Substitutions in a nanobody designed against a DUF3343 protein

The target was a DUF3343 domain-containing protein from a Nitrospinota bacterium, possibly a single domain of it: MSLCIAVFETTHETLRAEDFFRARDVKFRPVLKPRKIGSACRMALQFDCGEMEKALAAVGDGALSLMAFYRKDEDEWVKTYAR

The starting nanobody, numbered sequentially along its chain, was: QVQLVESGGGLAKPGGSLRLSCVATGTIRRMIIAGWYRQAPGKDRELVAEISIGGSTNYADSVKGRFTISRDDAKNAVYLQMSDLKSEDTAVYYCNIDALLASNTSYDPYEYWGQGTRVTVSS

Computed backbone of the complex, before any changes:
């Protein structure tokens, strides 16, 4: 299982995103955003990368202000989707 | 209204241990991020440790391996276990919490700070 995170523009949007992830049955964990990733938001939503299609659908359902999805590759975060 | 009540500070010897506690009073719906900051005289306040509602943590390099942050959401509490204390750990320690209030259905968290608890590490 690969680790992915969804990074939003604000903490407000991150918290709103939880409801839409839940509605699409995307299992997630609210985590501290990695400092390497630039953003005003302190949080991200961690999920299994195998759930990427459902996570993207959830973003669409709420018209969420997604910055990007990142996948953890060893000790780095690699952008795998961006708006 | 939310207030943060800190306890557990005091005097310790080098190599000793202290456990800081911070309990939020009032009606909190979700404690989103909680943490500890510290400020030594004449210095800027710096992050010591923080923990998300999902349990992920971040530590200052100077305290990694010596300090452990934890939370108890049923008690609206956050803790800092401090071990192997050093003189450079001497500071006023402040609890910091971002939380959603029970009285508010918005997604906008509010930030709260404690009044500080002094930790002194000296021979």
């Amino acid at each position: 299982m690969s680790l992915c995170i969804a990074v939003f523009e604000t903490t407000h949007e991150t918290l709103r995103a939880e409801d839409f992830f839940r509605a699409r049955d995307v299992k997630f964990r609210p985590v501290l955003k990695p400092r390497k990733i630039g953003s005003a938001c302190r949080m991200a939503l961690q999920f299994d990368c195998g759930e990427m299609e459902k996570a993207l659908a959830a973003v669409g359902d709420g018209a969420l202000s997604l910055m990007a999805f990142y996948r953890k590759d060893e000790d780095e975060w690699v952008k795998t989707y961006a708006r | 209204q939310v207030q943060l009540v800190e306890s557990g500070g005091g005097l310790a010897k080098p190599g000793g241990s202290l456990r800081l506690s911070c309990v939020a009073t009032g009606t909190i719906r979700r404690m989103i991020i909680a943490g500890w900051y510290r400020q030594a005289p004449g210095k800027d306040r710096e992050l010591v440790a923080e923990i998300s509602i999902g349990g992920s943590t971040n530590y200052a390099d100077s305290v990694k391996g010596r300090f452990t942050i934890s939370r108890d959401d049923a008690k609206n509490a956050v803790y800092l276990q401090m071990s192997d204390l050093k003189s450079e750990d001497t500071a006023v320690y402040y609890c910091n919490i971002d939380a959603l209030l029970a009285s508010n259905t918005s997604y906008d968290p509010y930030e709260y700070w404690g009044q500080g608890t002094r930790v002194t590490v000296s021979s």

Every structure and outcome described here was predicted by computer, and none was confirmed by experiment.

Trial 1, S56K, was predicted to destabilize the complex severely relative to the starting design, which remained the template. In the binder's CDR2, S56 had rested against target V31 and hydrogen-bonded to the backbone of target L32. With lysine, the binder could not be placed reliably. A long, positive side chain may be a poor replacement for a short one that reaches the target backbone at close range.

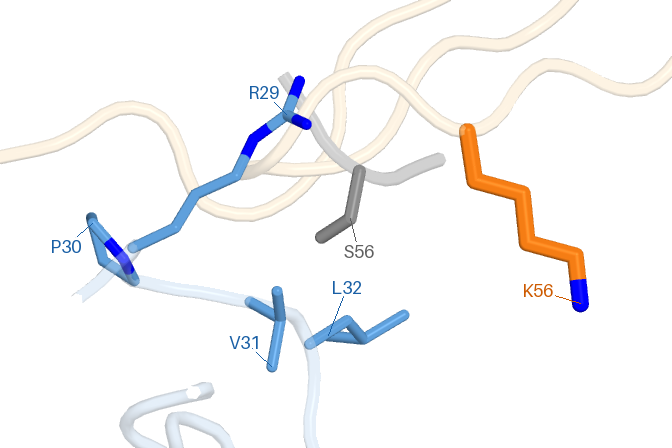
S56K beside target R29, P30, V31 and L32, with the old side chain in gray, the new one in orange and target residues in blue. Here and below, any dashes link polar atoms that lie close in one sampled model; a bond that most other predictions lack is treated as absent in the text.

Trial 2 combined G54Y/S103D and also gave a large predicted destabilization. The backbone of binder G54, in CDR2, had hydrogen-bonded to target R29 and to the backbone of target P30, whereas S103 in CDR3 had no lasting contact. The variant's binding mode was uncertain. Its position made G54Y the likelier cause, but this trial did not separate the two.

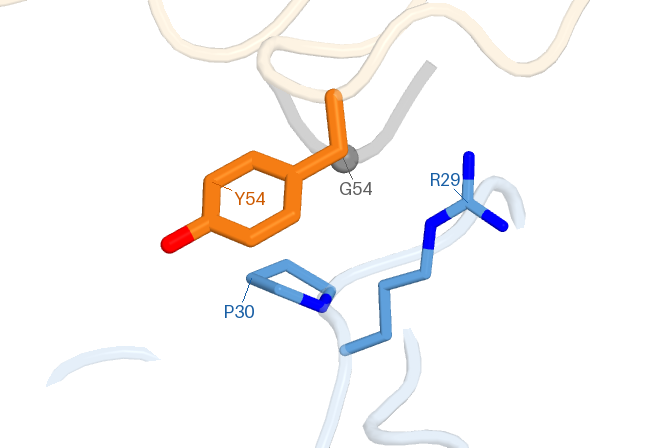
G54Y with target R29 and P30.

In trial 3, Y107G was predicted to destabilize the complex greatly. This CDR3 tyrosine had lain across the helical target residues H12, L15 and R16 and hydrogen-bonded to target D19. Glycine offers neither a ring nor a hydroxyl, and losing so broad a contact probably explains why no dependable arrangement emerged.

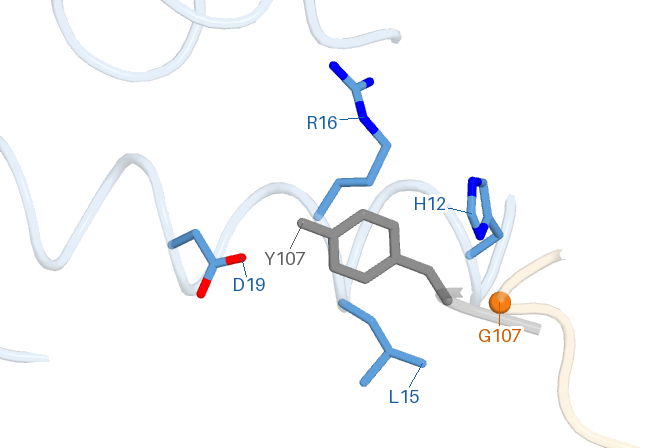
Y107G with target H12, L15, R16 and D19.

Trial 4, S52A/G54Y, left the modelled complex far less stable. In CDR2, S52 had hydrogen-bonded to the backbone of target P30 and touched target V31 and L32; alanine kept only the L32 contact. Binder Y54 leaned on target P30 but made neither of glycine's hydrogen bonds. Both positions thus lost their polar links to the target strand, and either could have contributed.

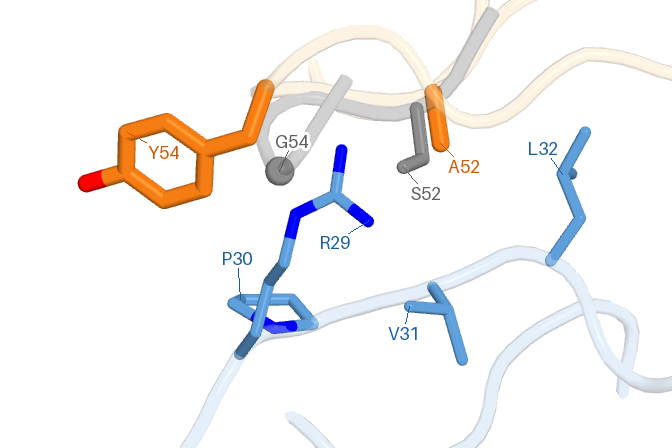
S52A/G54Y with target R29, P30, V31 and L32.

R30K, in trial 5, was predicted to destabilize the complex. Binder R30 in CDR1 had formed a salt bridge with target E18, while lysine found no consistent partner. Keeping the positive charge was not enough, which suggests that arginine's longer reach or its forked guanidinium group mattered.

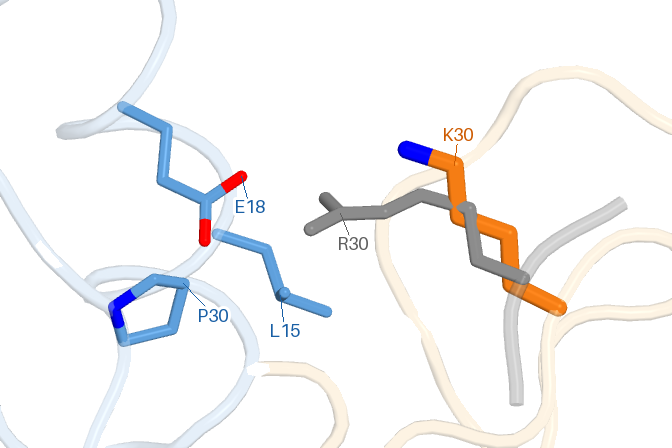
R30K with target L15, E18 and P30.

Trial 6 introduced D98L, which was predicted to stabilize the complex and entered the template. In CDR3, D98 had been salt-bridged to target R42, whereas leucine only grazed target T11 and R42. Binder E111 now formed a bridge to R42 and binder P109 gained contact with target L15, although binder I33 lost target M43. The benefit may have come from this rearrangement, since leucine itself touched so little.

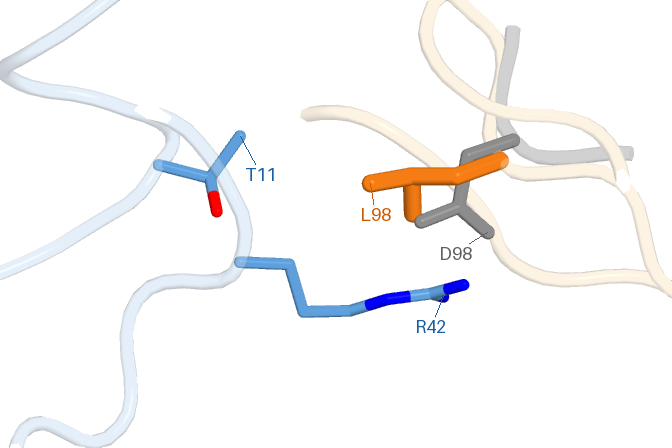
D98L with target T11 and R42.

Trial 7 tested G54Y alone, and the predicted destabilization was large. Binder Y54 kept the backbone hydrogen bond to target R29 and lay against R29 and P30, but the bonds from binder positions 52 and 54 to the backbone of P30 both disappeared. Glycine's small size and backbone freedom probably let CDR2 fit closely along this strand, and the ring's added contact did not compensate.

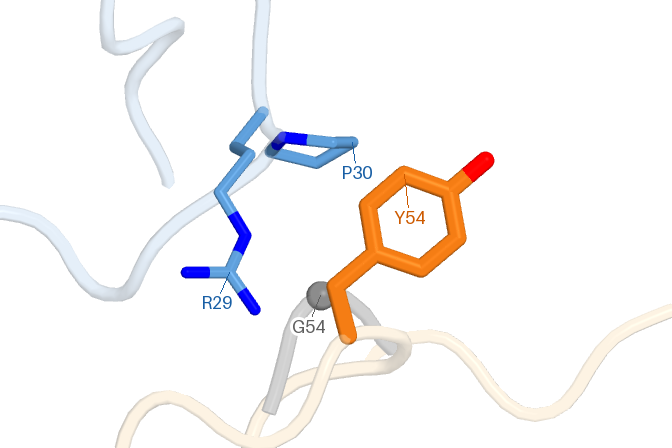
G54Y beside target R29 and P30.

Trial 8, G54Y/E111W, was predicted to destabilize the complex sharply. It replaced both the glycine bonded to target R29 and P30 and the CDR3 glutamate paired with target R42, and it yielded no trustworthy placement. Tryptophan cannot form a salt bridge, but because G54Y was already so damaging alone, the cost of E111W remained unknown.

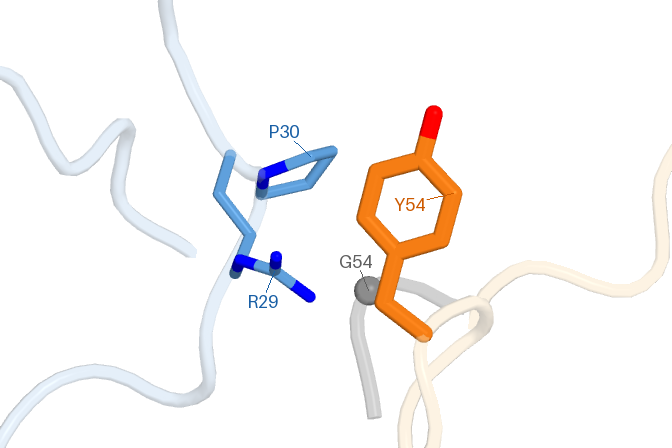
G54Y shown against target R29 and P30.

In trial 9, S56D/P109A was predicted to stabilize the complex, and both substitutions joined the template. Binder D56 preserved serine's contact with target V31 and its hydrogen bond to the backbone of target L32, and it also packed against L32. In CDR3, A109 only brushed target T11 and L15, where proline had made fuller contact. Aspartate, short and polar like serine, plausibly suited the strand better than lysine had, but neither substitution was tried alone.

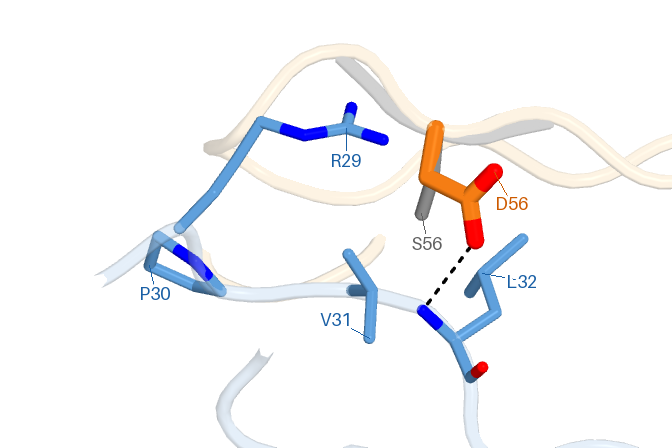
S56D with target R29, P30, V31 and L32.

Trial 10, E50T/G54D/Y107R, brought a large predicted loss of stability. In the template, E50 of CDR2 touched target L32 and paired with target R42, binder G54 bonded to the strand, and binder Y107 covered target H12, L15, R16 and D19. The variant had no well-defined binding mode. With three parts of the interface altered at once, the loss could not be assigned to any one.

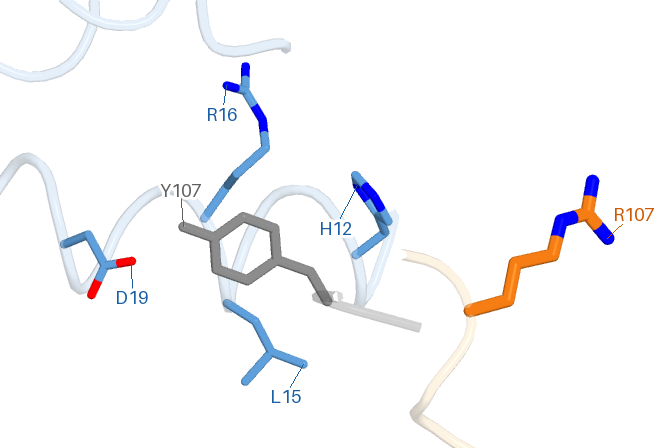
Y107R, overlaid on the earlier design's pose, with target H12, L15, R16 and D19.

Trial 11 made I33Y/E50K/D56E and was likewise predicted to destabilize the complex severely. I33 in CDR1 had sat against target L32 and R42, the same residues that binder E50 engaged, while binder D56 bonded to the L32 backbone. The new contacts could not be established. Lysine may have repelled target R42, and the larger tyrosine and glutamate may have crowded L32.

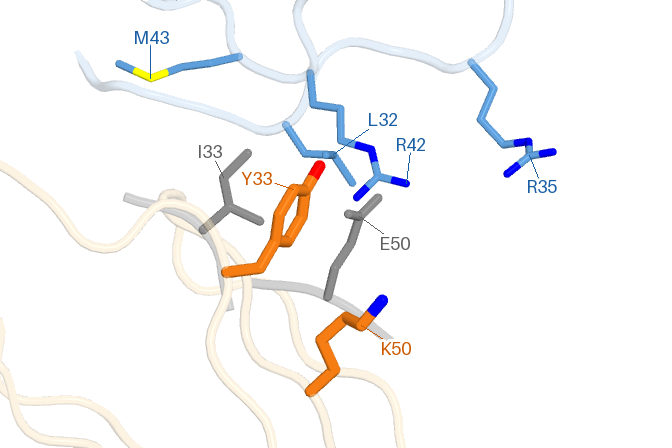
I33Y/E50K with target L32, R35, R42 and M43.

With R30K/G54P/N58V, trial 12 produced a much less stable complex in the prediction. Binder R30 had bridged to target E18, though near the like charge of target R22, and N58 in CDR2 had only skimmed target L32 and R35. No reliable geometry was obtained. R30K had been unfavorable alone, and proline, with its restricted backbone and no amide hydrogen, seems ill suited to reproduce the bonds of G54 to target R29 and P30.

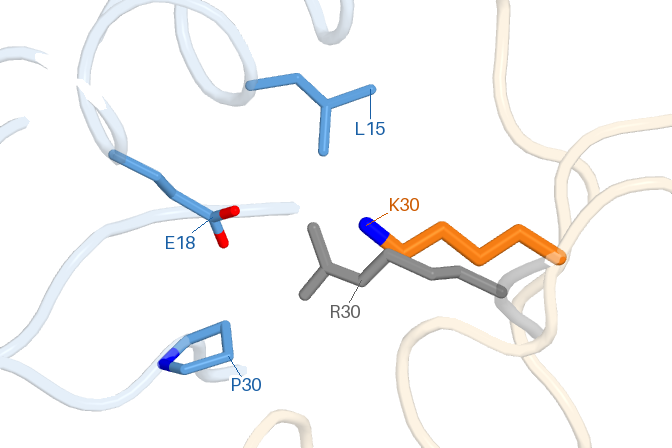
R30K beside target L15, E18 and P30.

Trial 13, G54Y/L100T, was predicted to destabilize the complex greatly. Binder Y54 rested on target R29 without either backbone hydrogen bond, and T100 in CDR3 scarcely reached target L15, against which leucine had packed. Binder I32 also lost L15, and binder S52 lost its bond to target P30. The disruption in CDR2 resembled trial 7, so the result said little about L100T.

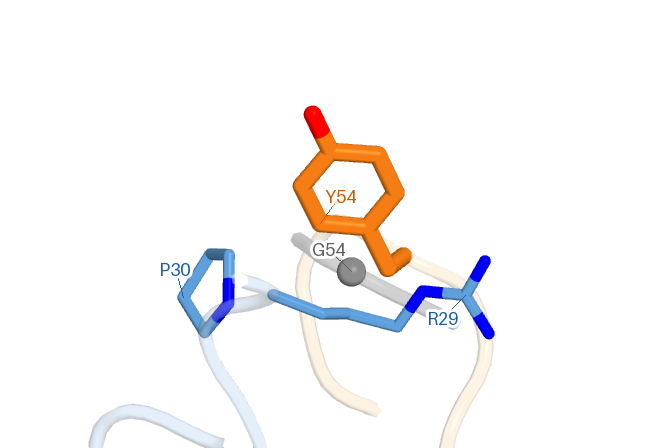
G54Y next to target R29 and P30.

Trial 14 applied G54Y alone to the current template, again with a large predicted destabilization. Tyrosine touched target P30 but made neither of glycine's hydrogen bonds. Binder S52 lost its bond to P30 and its contact with target V31, and binder I32 came away from target L15. Bulk at this one position appeared to unsettle CDR1 as well as CDR2.

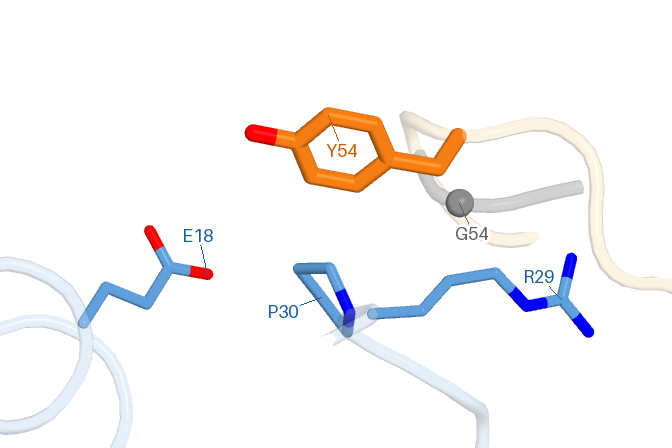
G54Y with target E18, R29 and P30.

Trial 15, L100T/N104S/S106P, was predicted to stabilize the complex, and all three CDR3 substitutions were carried into the template. Binder T100 kept only a glancing contact with target L15, P106 gained a similarly faint one, and position 104 had no lasting contact before or after. Binder I32 lost its packing against L15. These contacts do not explain the gain. Proline may have stiffened the loop next to Y107, but its effect was not isolated.

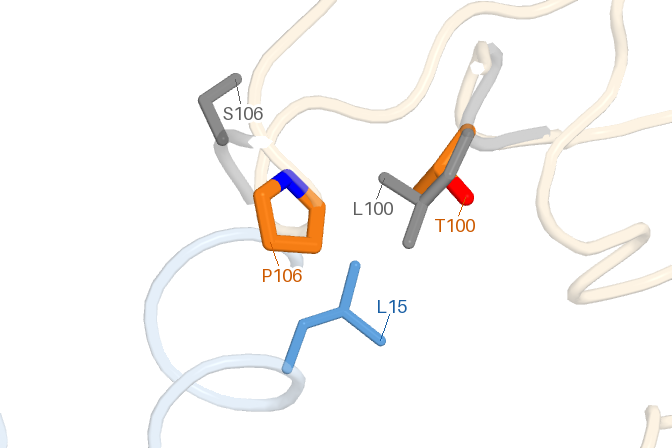
L100T/S106P with target L15.

In trial 16, S52T/T57F/Y107F left predicted stability essentially unchanged, and the template was retained. Binder T52 reproduced serine's contacts, including the bond to target P30, and F57 in CDR2 stayed as marginal to target L32 as threonine had been. Binder F107 still covered target H12, L15 and R16 but no longer engaged D19. Binder G54 lost its bond to P30, and binder D56 its packing against L32. Unless the substitutions offset one another, the ring at 107 mattered more than its hydroxyl.

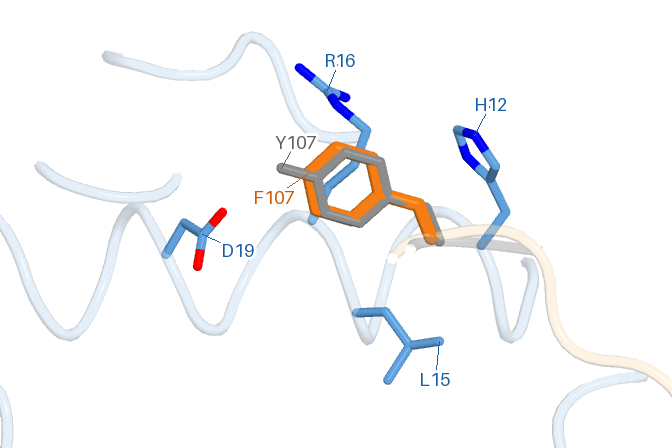
Y107F with target H12, L15, R16 and D19.

Trial 17, L98P/T100S, was predicted to destabilize the complex strongly. Binder P98 retained a light touch on target R42 but none on T11, and S100 lost threonine's faint contact with target L15, which binder I32 regained. Such small contact changes hardly account for so large an effect. Proline may have distorted the base of CDR3, although a contribution from T100S could not be excluded.

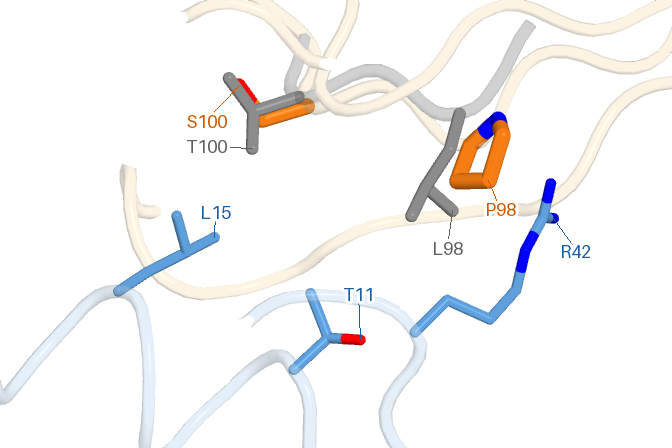
L98P/T100S with target T11, L15 and R42.

Trial 18 repeated Y107G, which was predicted to destabilize this template too, though by less than it had the starting design. Glycine made a backbone hydrogen bond to target H12, but the ring's packing across target H12, L15, R16 and D19 was gone, as was the bond to D19. The accumulated substitutions may have helped the rest of the interface withstand the loss.

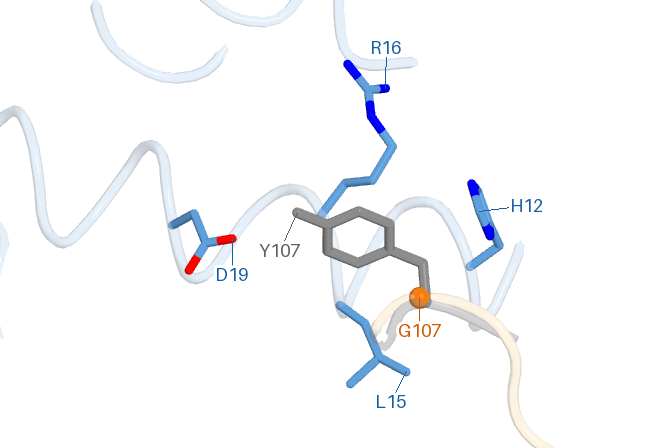
Y107G beside target H12, L15, R16 and D19.

Trial 19, S52N/T57K/Y107K, lowered the predicted stability of the complex. Binder N52 hydrogen-bonded to the backbone of target V31 instead of P30, and K57 remained at the edge of target L32. Binder K107 lay along target H12, L15 and R16, bonded to the L15 backbone and formed a salt bridge with D19. Meanwhile, binder G54 lost its bond to P30 and binder I32 lost target M43. Losing both bonds to P30 may have outweighed lysine's new interactions, or lysine may simply have been a poorer fit than a ring.

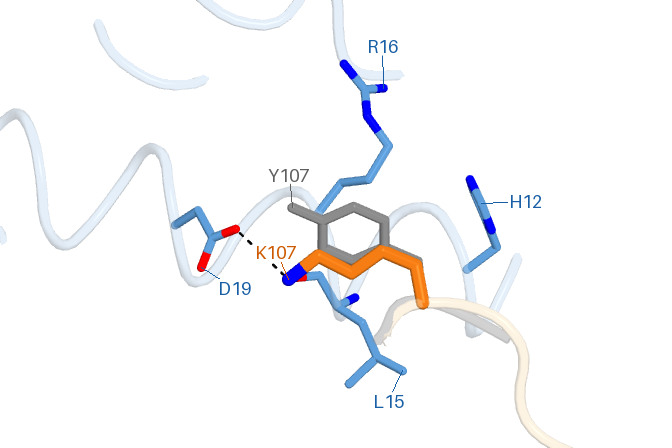
Y107K with target H12, L15, R16 and D19.

The best design was the template from trial 15, carrying S56D/D98L/L100T/N104S/S106P/P109A. Its complex was predicted to be far more stable than the starting one, with a confidently modelled interface.

Its sequence was: QVQLVESGGGLAKPGGSLRLSCVATGTIRRMIIAGWYRQAPGKDRELVAEISIGGDTNYADSVKGRFTISRDDAKNAVYLQMSDLKSEDTAVYYCNILATLASSTPYDAYEYWGQGTRVTVSS

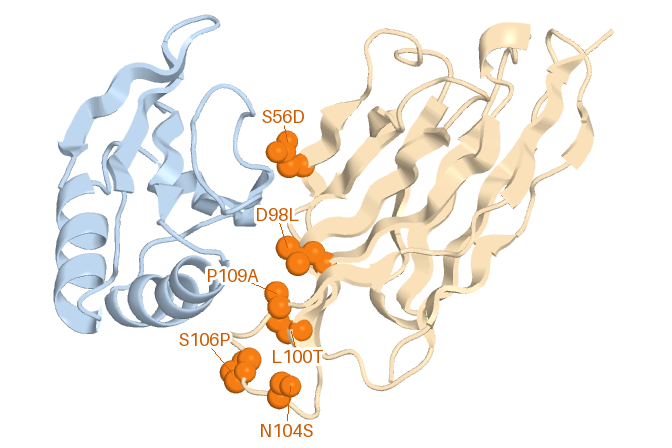
The whole final complex, with the target in pale blue, the binder in pale orange and side chains that differ from the start as orange spheres.

Overall, the predictions favored a binder whose CDR2 lay closely along the target strand from R29 to L32 and hydrogen-bonded to its backbone. That meant glycine at binder position 54, a small hydroxyl side chain at 52 (serine, with threonine tolerated in one combination) and a short polar residue at 56, which was aspartate in the best design. Binder I53 added nonpolar contact with target P30, binder I33 with target L32 and R42, and binder I32 with target M43.

On the target's helical surface, the predictions favored an aromatic ring at binder position 107 across H12, L15 and R16, and arginine at binder position 30 to reach E18. Target R42 was met by acidic and polar partners: in the best design, binder E50 and E111 formed salt bridges to it and binder N96 a hydrogen bond, while E50 also paired with target R35. Leucine was nevertheless preferred to aspartate at binder position 98, so an existing salt bridge was not always worth keeping.

The clearest things to avoid, each predicted to destabilize the complex on its own, were tyrosine at binder position 54, lysine at 30 or 56, and glycine at 107. Other replacements of binder G54, loss of the acid at 50 and proline at 98 also warrant caution, although they were seen only in combinations.